Biochemist: The target is an SRPBCC domain-containing protein from Bacteroidota, with this sequence: MQLTEFTKIEHFHVPAKKVYSSWLNSNKHSEMTGGEAEIEPKINSEFTAWDGYISGKIIELEEDHLIVMQWRTDEFDEEDEDSLVTIQLTPTEDGCELTLIHQNIPANQPDYNIGWTEHYFKPMKEYFQS

The starting nanobody is: QVQLVESGGGLVQAGGSLRLSCAASGFTVSSYSMAWYRQAPGKEREWVAAIRKRRNTKKYADSVKGRFTISRDNAKNTVYLQMNSLKPEDTAVYYCYVFKYGQYWGQGTQVTVSA

Backbone model:
Amino acid sequence: MQLTEFTKIEHFHVPAKKVYSSWLNSNKHSEMTGGEAEIEPKINSEFTAWDGYISGKIIELEEDHLIVMQWRTDEFDEEDEDSLVTIQLTPTEDGCELTLIHQNIPANQPDYNIGWTEHYFKPMKEYFQS
Amino acid sequence: QVQLVESGGGLVQAGGSLRLSCAASGFTVSSYSMAWYRQAPGKEREWVAAIRKRRNTKKYADSVKGRFTISRDNAKNTVYLQMNSLKPEDTAVYYCYVFKYGQYWGQGTQVTVSA
Repeated sequence: MQLTEFTKIEHFHVPAKKVYSSWLNSNKHSEMTGGEAEIEPKINSEFTAWDGYISGKIIELEEDHLIVMQWRTDEFDEEDEDSLVTIQLTPTEDGCELTLIHQNIPANQPDYNIGWTEHYFKPMKEYFQS
Repeated sequence: QVQLVESGGGLVQAGGSLRLSCAASGFTVSSYSMAWYRQAPGKEREWVAAIRKRRNTKKYADSVKGRFTISRDNAKNTVYLQMNSLKPEDTAVYYCYVFKYGQYWGQGTQVTVSA
């Protein structure tokens, strides 16, 4: 079994509280990505995103600072364990910095490093700039 | 190559019904979450319904809940949207959609609901 992991860092021109609350709100998460999401800020709750392509469970929350999620896509095999996604939010002078750590990715997956940029960070930057 | 081809649109009077079909190729419809979106003239494309891979769960926008039903026929590799009690507000181009490491859209089928 070969697992992979990576880290991405992105900056947003809105407060950490806005990124945190939008991520954990079904309507706002859906608006910022363009895909339907169902998510709430509750530890152990299940969530979906991108019309159900993404699914998982919230493992840990620290208001405005931390979201830890078990995370999988339709690309995972039935026997694959969920991967782990950690979102850390740090306030900056002109907004916040988002650090994404994605661990325990199974073999033979698409490149989620590129996927996070194309399907989350780019649309999120557009969403928060208005 | 992922392809989605919608059919079944047309002109119908308010209160009527239509069944849209989305024939898929290049993947198996039961292995991915599938959705329908619609776009009325001058408006943004909006989500209508989804059928998820996980547990085959069906979800609907509030505006169509109770009137529309999404389903799939795995033998025909086809997804359906049964639309009942149609209203003029349902007038739009309807798009079949799958996210498979990126977005794939059909070309759309026009639904027009006259008063």

Structural biologist: All structures and binding effects here are predictions, so experiments might show something different.

Biochemist: What does R52->Y/F99->M do to the strength of the complex?

Structural biologist: It weakens it greatly, by prediction. Binder R52 in CDR2 forms salt bridges with target E36 and E38, while F99 in CDR3 rests against target W50, Y53 and H119. The variant has no reliable placement, so I can't apportion blame.

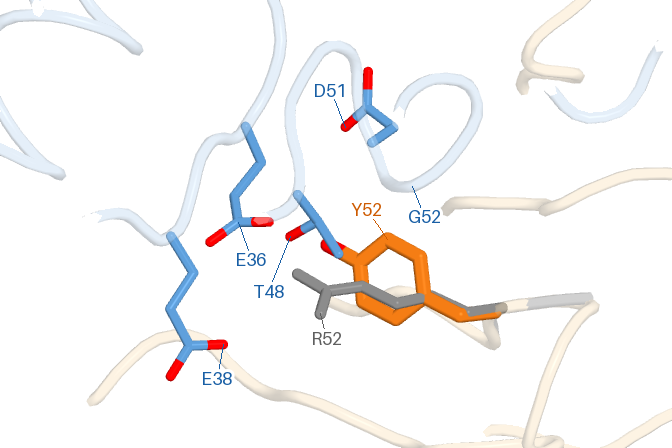
R52->Y overlaid on the earlier pose near target E36, E38 and T48, with the old side chain gray, the new one orange and target residues blue. Here and below, any dashes link polar atoms that lie close in one sampled model; some don't hold up in repeat predictions, and the text doesn't count them.

Biochemist: If Y32->H/K53->R/F99->W goes in, is the complex more or less stable?

Structural biologist: Far less stable, as modelled. Binder Y32 in CDR1 hydrogen-bonds to target E75, and binder K53 to the backbone of target D74. With both changed and position 99 enlarged, no convincing arrangement emerges.

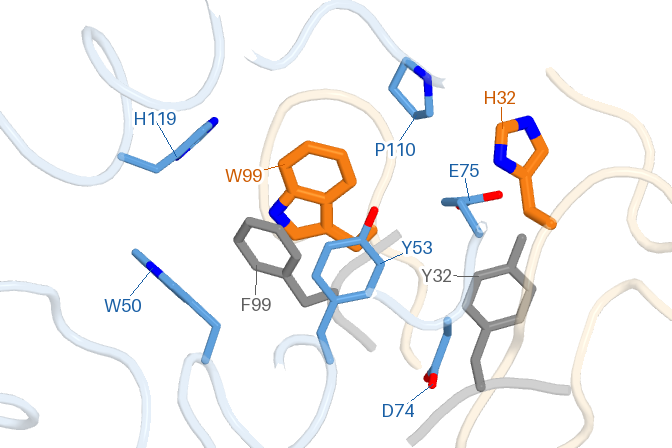
F99->W and Y32->H with target W50, Y53, D74 and E75.

Biochemist: Could S33->G/Y97->S/F99->Y give a tighter hold?

Structural biologist: No, a much looser predicted hold. The swaps remove the side chains through which binder S33 hydrogen-bonds to target G52 and D74, and Y97 in CDR3 to target D51. That may contribute, but where the variant sits is uncertain.

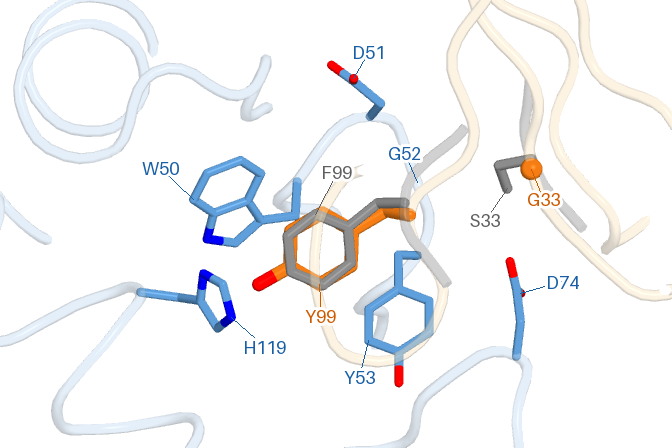
F99->Y and S33->G with target W50, G52, Y53 and D74.

Biochemist: Good or bad for binding: Y97->W/F99->M?

Structural biologist: Neither, by prediction, so the starting design remains the incumbent. Binder W97 gives up tyrosine's hydrogen bond to target D51 but lies against both W50 and D51, while binder A35 and W47 pick up contacts with that aspartate. Binder M99 keeps phenylalanine's partners. Gains and losses may cancel.

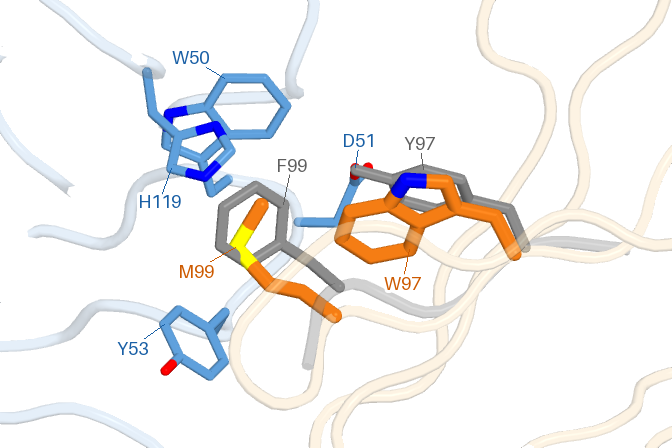
Y97->W/F99->M with target W50, D51, Y53 and H119.

Biochemist: How does Y32->H/R54->N/Q103->L affect the complex's strength?

Structural biologist: Its computed strength falls sharply. In the incumbent, binder Y32 meets target D74 and E75, R54 grazes target S55, and Q103 leans on target W50. The variant's position is unresolved, leaving no new contacts to explain the loss.

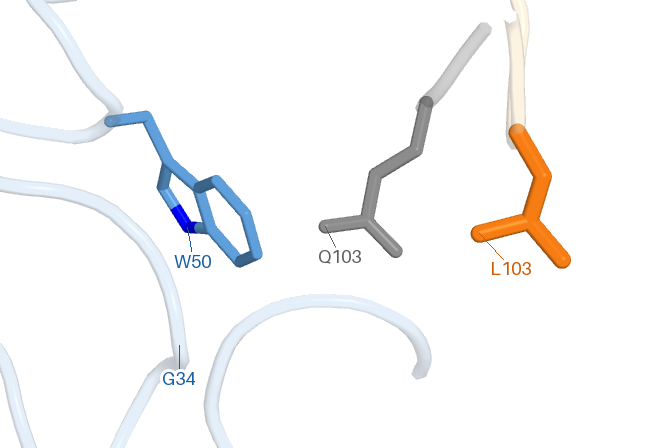
Q103->L overlaid on the earlier pose near target G34 and W50.

Biochemist: Would Y97->N/K100->L make the complex more or less stable?

Structural biologist: Less stable, as predicted. The binder docks differently. Its K100 only brushes target Y53 and E75, whereas L100 nestles against target Y53, Y112, G115 and H119. But binder N97 has no lasting contact, and losing target D51 may outweigh the new packing.

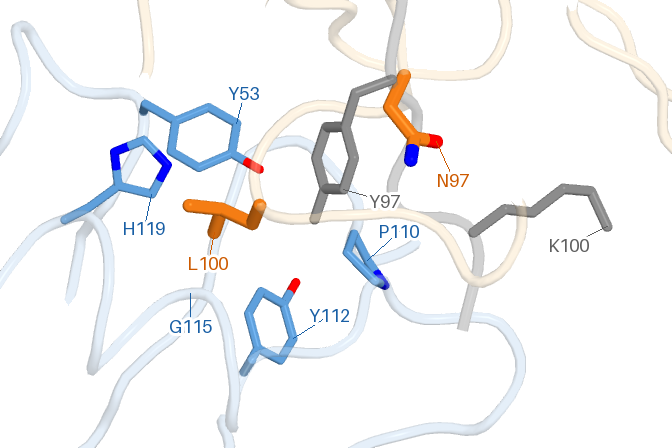
Y97->N/K100->L near target Y53, Y112 and H119, with the old binder overlaid on the new pose.

Biochemist: Could Y32->S/Y97->G tighten the grip?

Structural biologist: No, the expected grip is far looser. The binder loses aromatic rings that cover target D74, E75 and D51, which plausibly explains why it finds no clear seat.

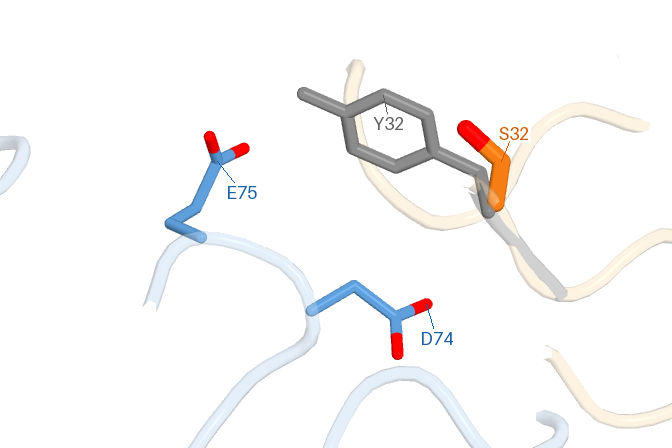
Y32->S overlaid on the earlier pose beside target D74 and E75.

Biochemist: Is Y32->K alone good or bad?

Structural biologist: Very bad for predicted binding. Lysine might seem suited to target D74 and E75, yet the variant can't be placed with confidence. I infer that the ring's packing matters more there than an opposite charge.

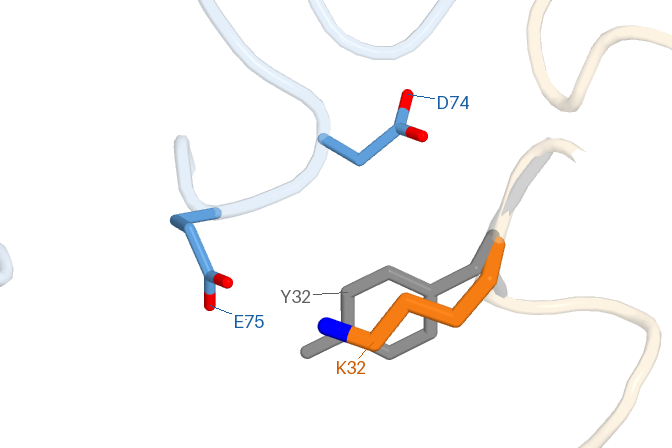
Y32->K overlaid on the earlier pose beside target D74 and E75.

Biochemist: What does K59->R/G102->Y do to the complex?

Structural biologist: It weakens it severely in the model. Binder K59 pairs with target E38, and G102 just reaches target H119. Arginine keeps the charge but changes shape, and tyrosine adds bulk to CDR3. Without a dependable structure, either could be responsible.

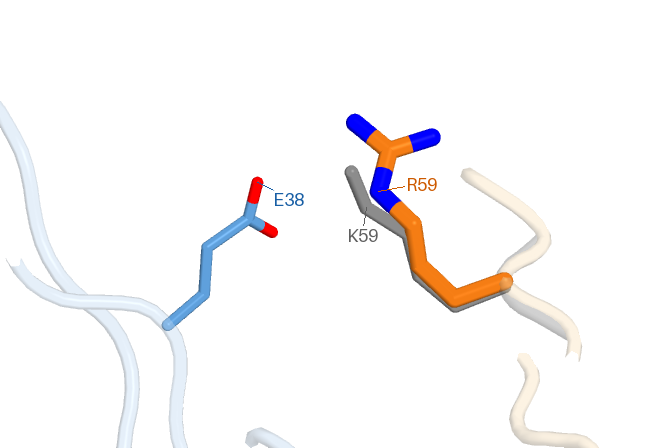
K59->R overlaid on the earlier pose beside target E38.

Biochemist: With Y32->F/S33->T/R52->Q, is the complex more or less stable?

Structural biologist: About equally stable, by prediction, so the starting design stays. Binder F32 loses the hydrogen bond to target E75 but covers target Y53, D74 and E75. Binder T33 preserves serine's hydrogen bonds. Binder Q52 touches only target G52, suggesting that arginine's salt bridges are dispensable in this combination.

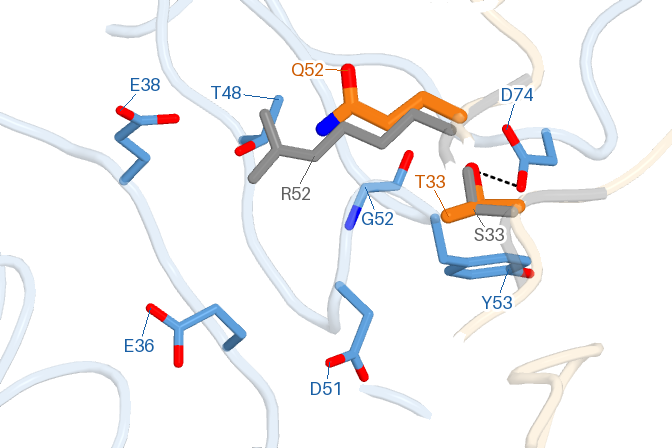
S33->T and R52->Q with target E36, E38, G52 and D74.

Biochemist: Could K53->P give a firmer hold?

Structural biologist: No, the modelled hold is much looser. Proline can't supply lysine's hydrogen bond to the backbone of target D74, and it may distort CDR2, though there is no trustworthy pose to confirm that.

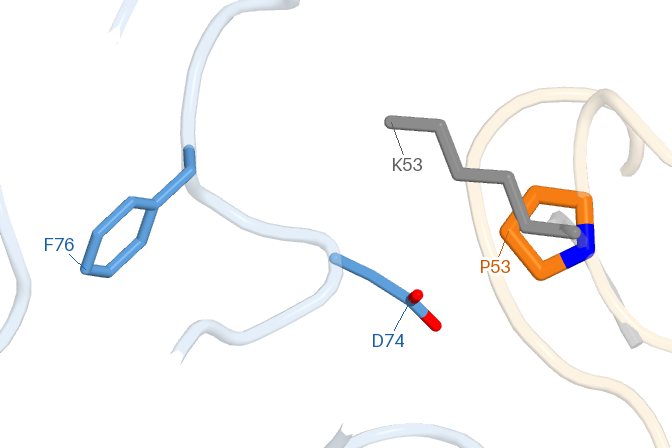
K53->P with target D74 and F76.

Biochemist: Good or bad for binding: F99->M/G102->D?

Structural biologist: Good, by prediction, and this becomes the incumbent. Binder M99 still lies against target W50, Y53 and H119, while D102 turns a glancing contact with H119 into a hydrogen bond. Binder A35 now meets target D51, and binder Y101 gains hydrogen bonds to target Y53 and G115. This round alone can't separate the swaps.

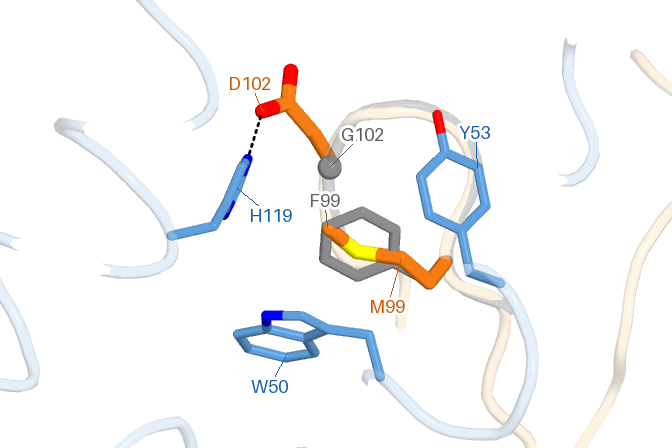
F99->M/G102->D with target W50, Y53 and H119.

Biochemist: What does adding Y97->W do to the complex's strength?

Structural biologist: It strengthens the modelled complex and is carried forward. The larger ring spans target W50 and D51. Tyrosine's hydrogen bond to D51 goes, but binder framework W47 supplies one, and binder Y101's backbone bonds to target E75. This design differs from the neutral Y97->W/F99->M variant only by G102->D, so that swap appears to help here.

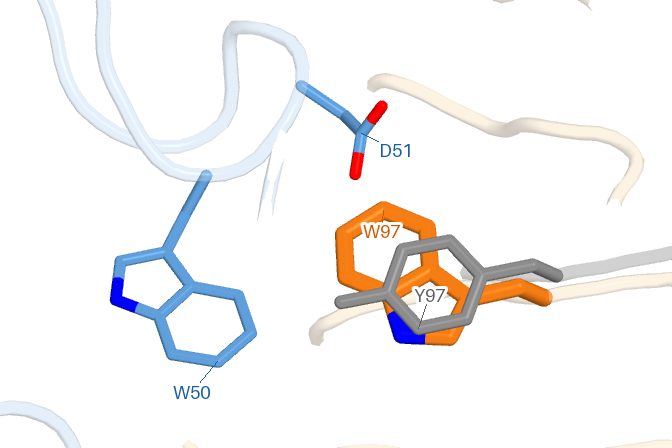
Y97->W with target W50 and D51.

Biochemist: If R52->Y goes in alone, is the complex more or less stable?

Structural biologist: Less stable, as computed. Binder Y52 rests on target T48, D51 and G52 but forfeits the salt bridges to E36 and E38 and the hydrogen bond to T48. Binder Y101 also loses bonds to target Y53 and D111. The added packing apparently doesn't compensate.

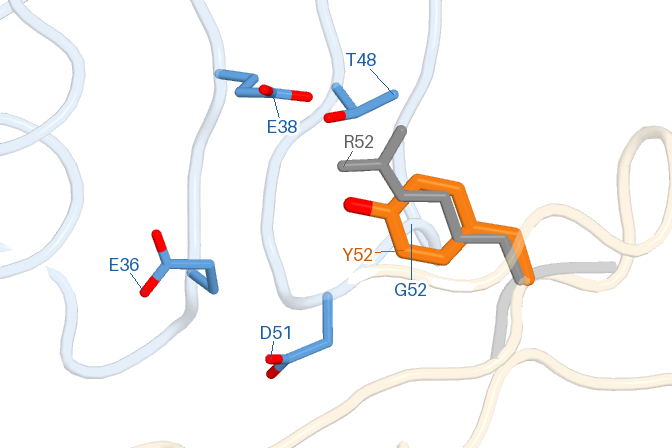
R52->Y with target E36, E38, T48, D51 and G52.

Biochemist: Could W97->Y/M99->Y tighten the hold?

Structural biologist: No, it is predicted to loosen greatly. The tyrosines hydrogen-bond to target D51 and H119, but position 97 leaves target W50, and binder A35 and W47 lose their contacts with target D51. Undoing the tryptophan probably explains part of the drop, and tyrosine may fit position 99 less well than flexible methionine.

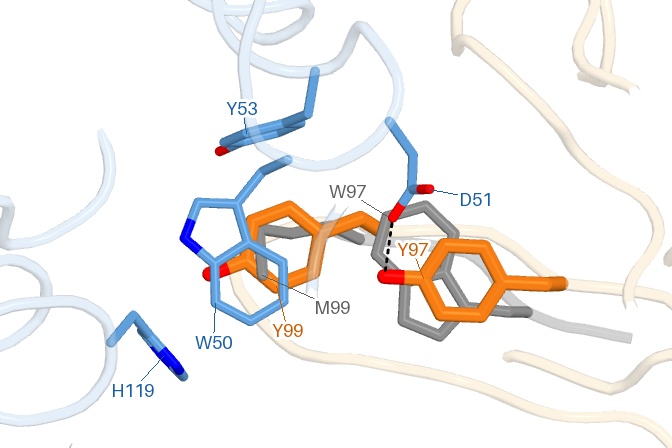
W97->Y/M99->Y with target W50, D51, Y53 and H119.

Biochemist: Is Y32->W/S33->H/R54->P good or bad?

Structural biologist: Very bad for expected binding. In the incumbent, binder R54 forms a salt bridge with target E46, which proline cannot make. The larger residues at 32 and 33 might also crowd target G52 and D74, but the placement is too uncertain to tell.

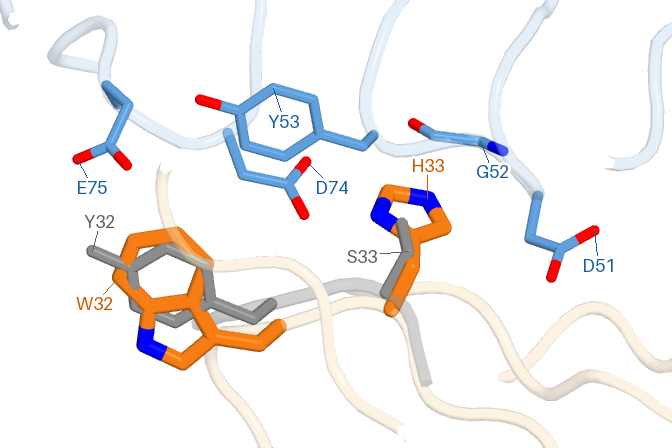
S33->H and Y32->W with target G52, Y53, D74 and E75.

Biochemist: What does A35->G do to the strength of the complex?

Structural biologist: It weakens it greatly, by prediction. Binder A35's methyl group presses against target D51, which glycine hardly reaches, and binder Y101's backbone bond to target E75 disappears. Lost packing and a more flexible backbone could both contribute.

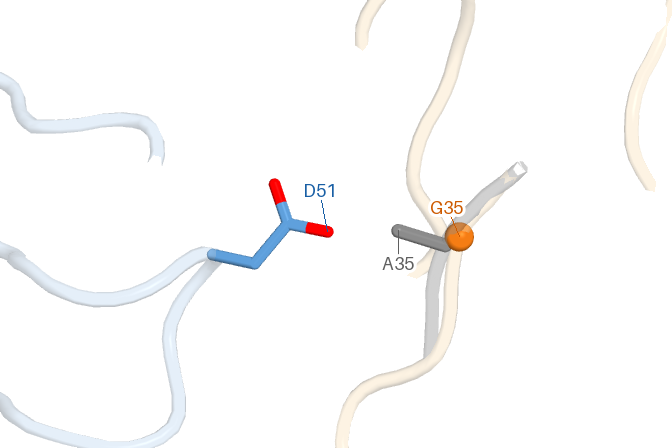
A35->G with target D51.

Biochemist: Would R52->Y/Y101->V/D102->Q leave the complex more or less stable?

Structural biologist: Far more stable in the model, making it the incumbent. Binder V101 keeps the backbone hydrogen bonds to target Y53, E75 and H119 and still touches P110, while shedding tyrosine's contacts with target D111 and G115. Binder Q102 merely skims target H119. Binder Y52 again lacks arginine's salt bridges but this time hydrogen-bonds to target T48, and binder K59 adds packing against target E38.

Since R52->Y alone is unfavorable, the CDR3 pair appears to make the difference, perhaps in cooperation with it. The contacts don't explain so large a gain.

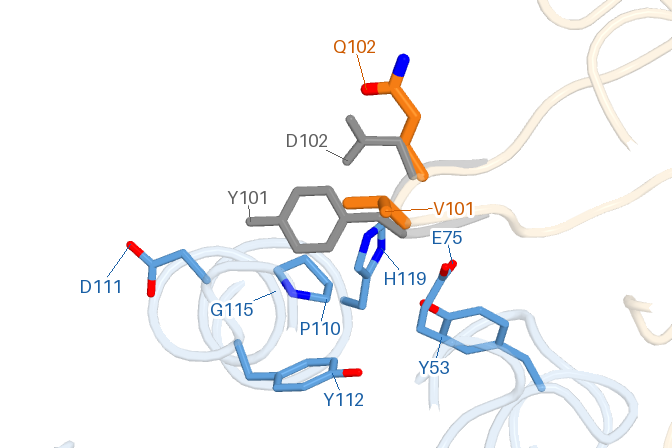
Y101->V and D102->Q with target Y53, E75, P110 and H119.

Biochemist: Which design is best overall?

Structural biologist: That one, with far stronger predicted binding than the start. It carries R52->Y/Y97->W/F99->M/Y101->V/G102->Q: QVQLVESGGGLVQAGGSLRLSCAASGFTVSSYSMAWYRQAPGKEREWVAAIYKRRNTKKYADSVKGRFTISRDNAKNTVYLQMNSLKPEDTAVYYCWVMKVQQYWGQGTQVTVSA

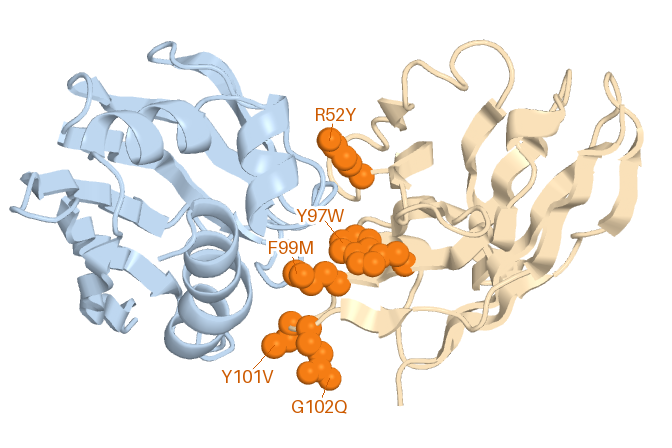
The whole final complex, with the target pale blue, the binder pale orange and side chains that differ from the start as orange spheres.

Biochemist: What does this target want from a binder?

Structural biologist: The predictions favor close packing around target W50 and D51. Binder W97 spans both, A35 adds its methyl, and framework Y37 and W47 hydrogen-bond to the aspartate. Methionine at binder 99 suits the target's W50, Y53 and H119 patch. Valine at binder 101, paired with glutamine at 102, is favored and preserves the loop's backbone hydrogen bonds.

Near target D74 and E75, the favored binder has tyrosine or perhaps phenylalanine at 32, a small hydroxyl side chain at 33, and lysine at 53. Binder R54, R55 and K59 complement target E46 and E38, while the choice of arginine or tyrosine at 52 seems to depend on CDR3.

The predictions argue most directly against lysine at binder 32, glycine at 35 and proline at 53. Small residues at 97 and tyrosine or tryptophan at 99 also fare poorly, though they appear only alongside other swaps. Although the site is acidic, fit seems to count for at least as much as positive charge.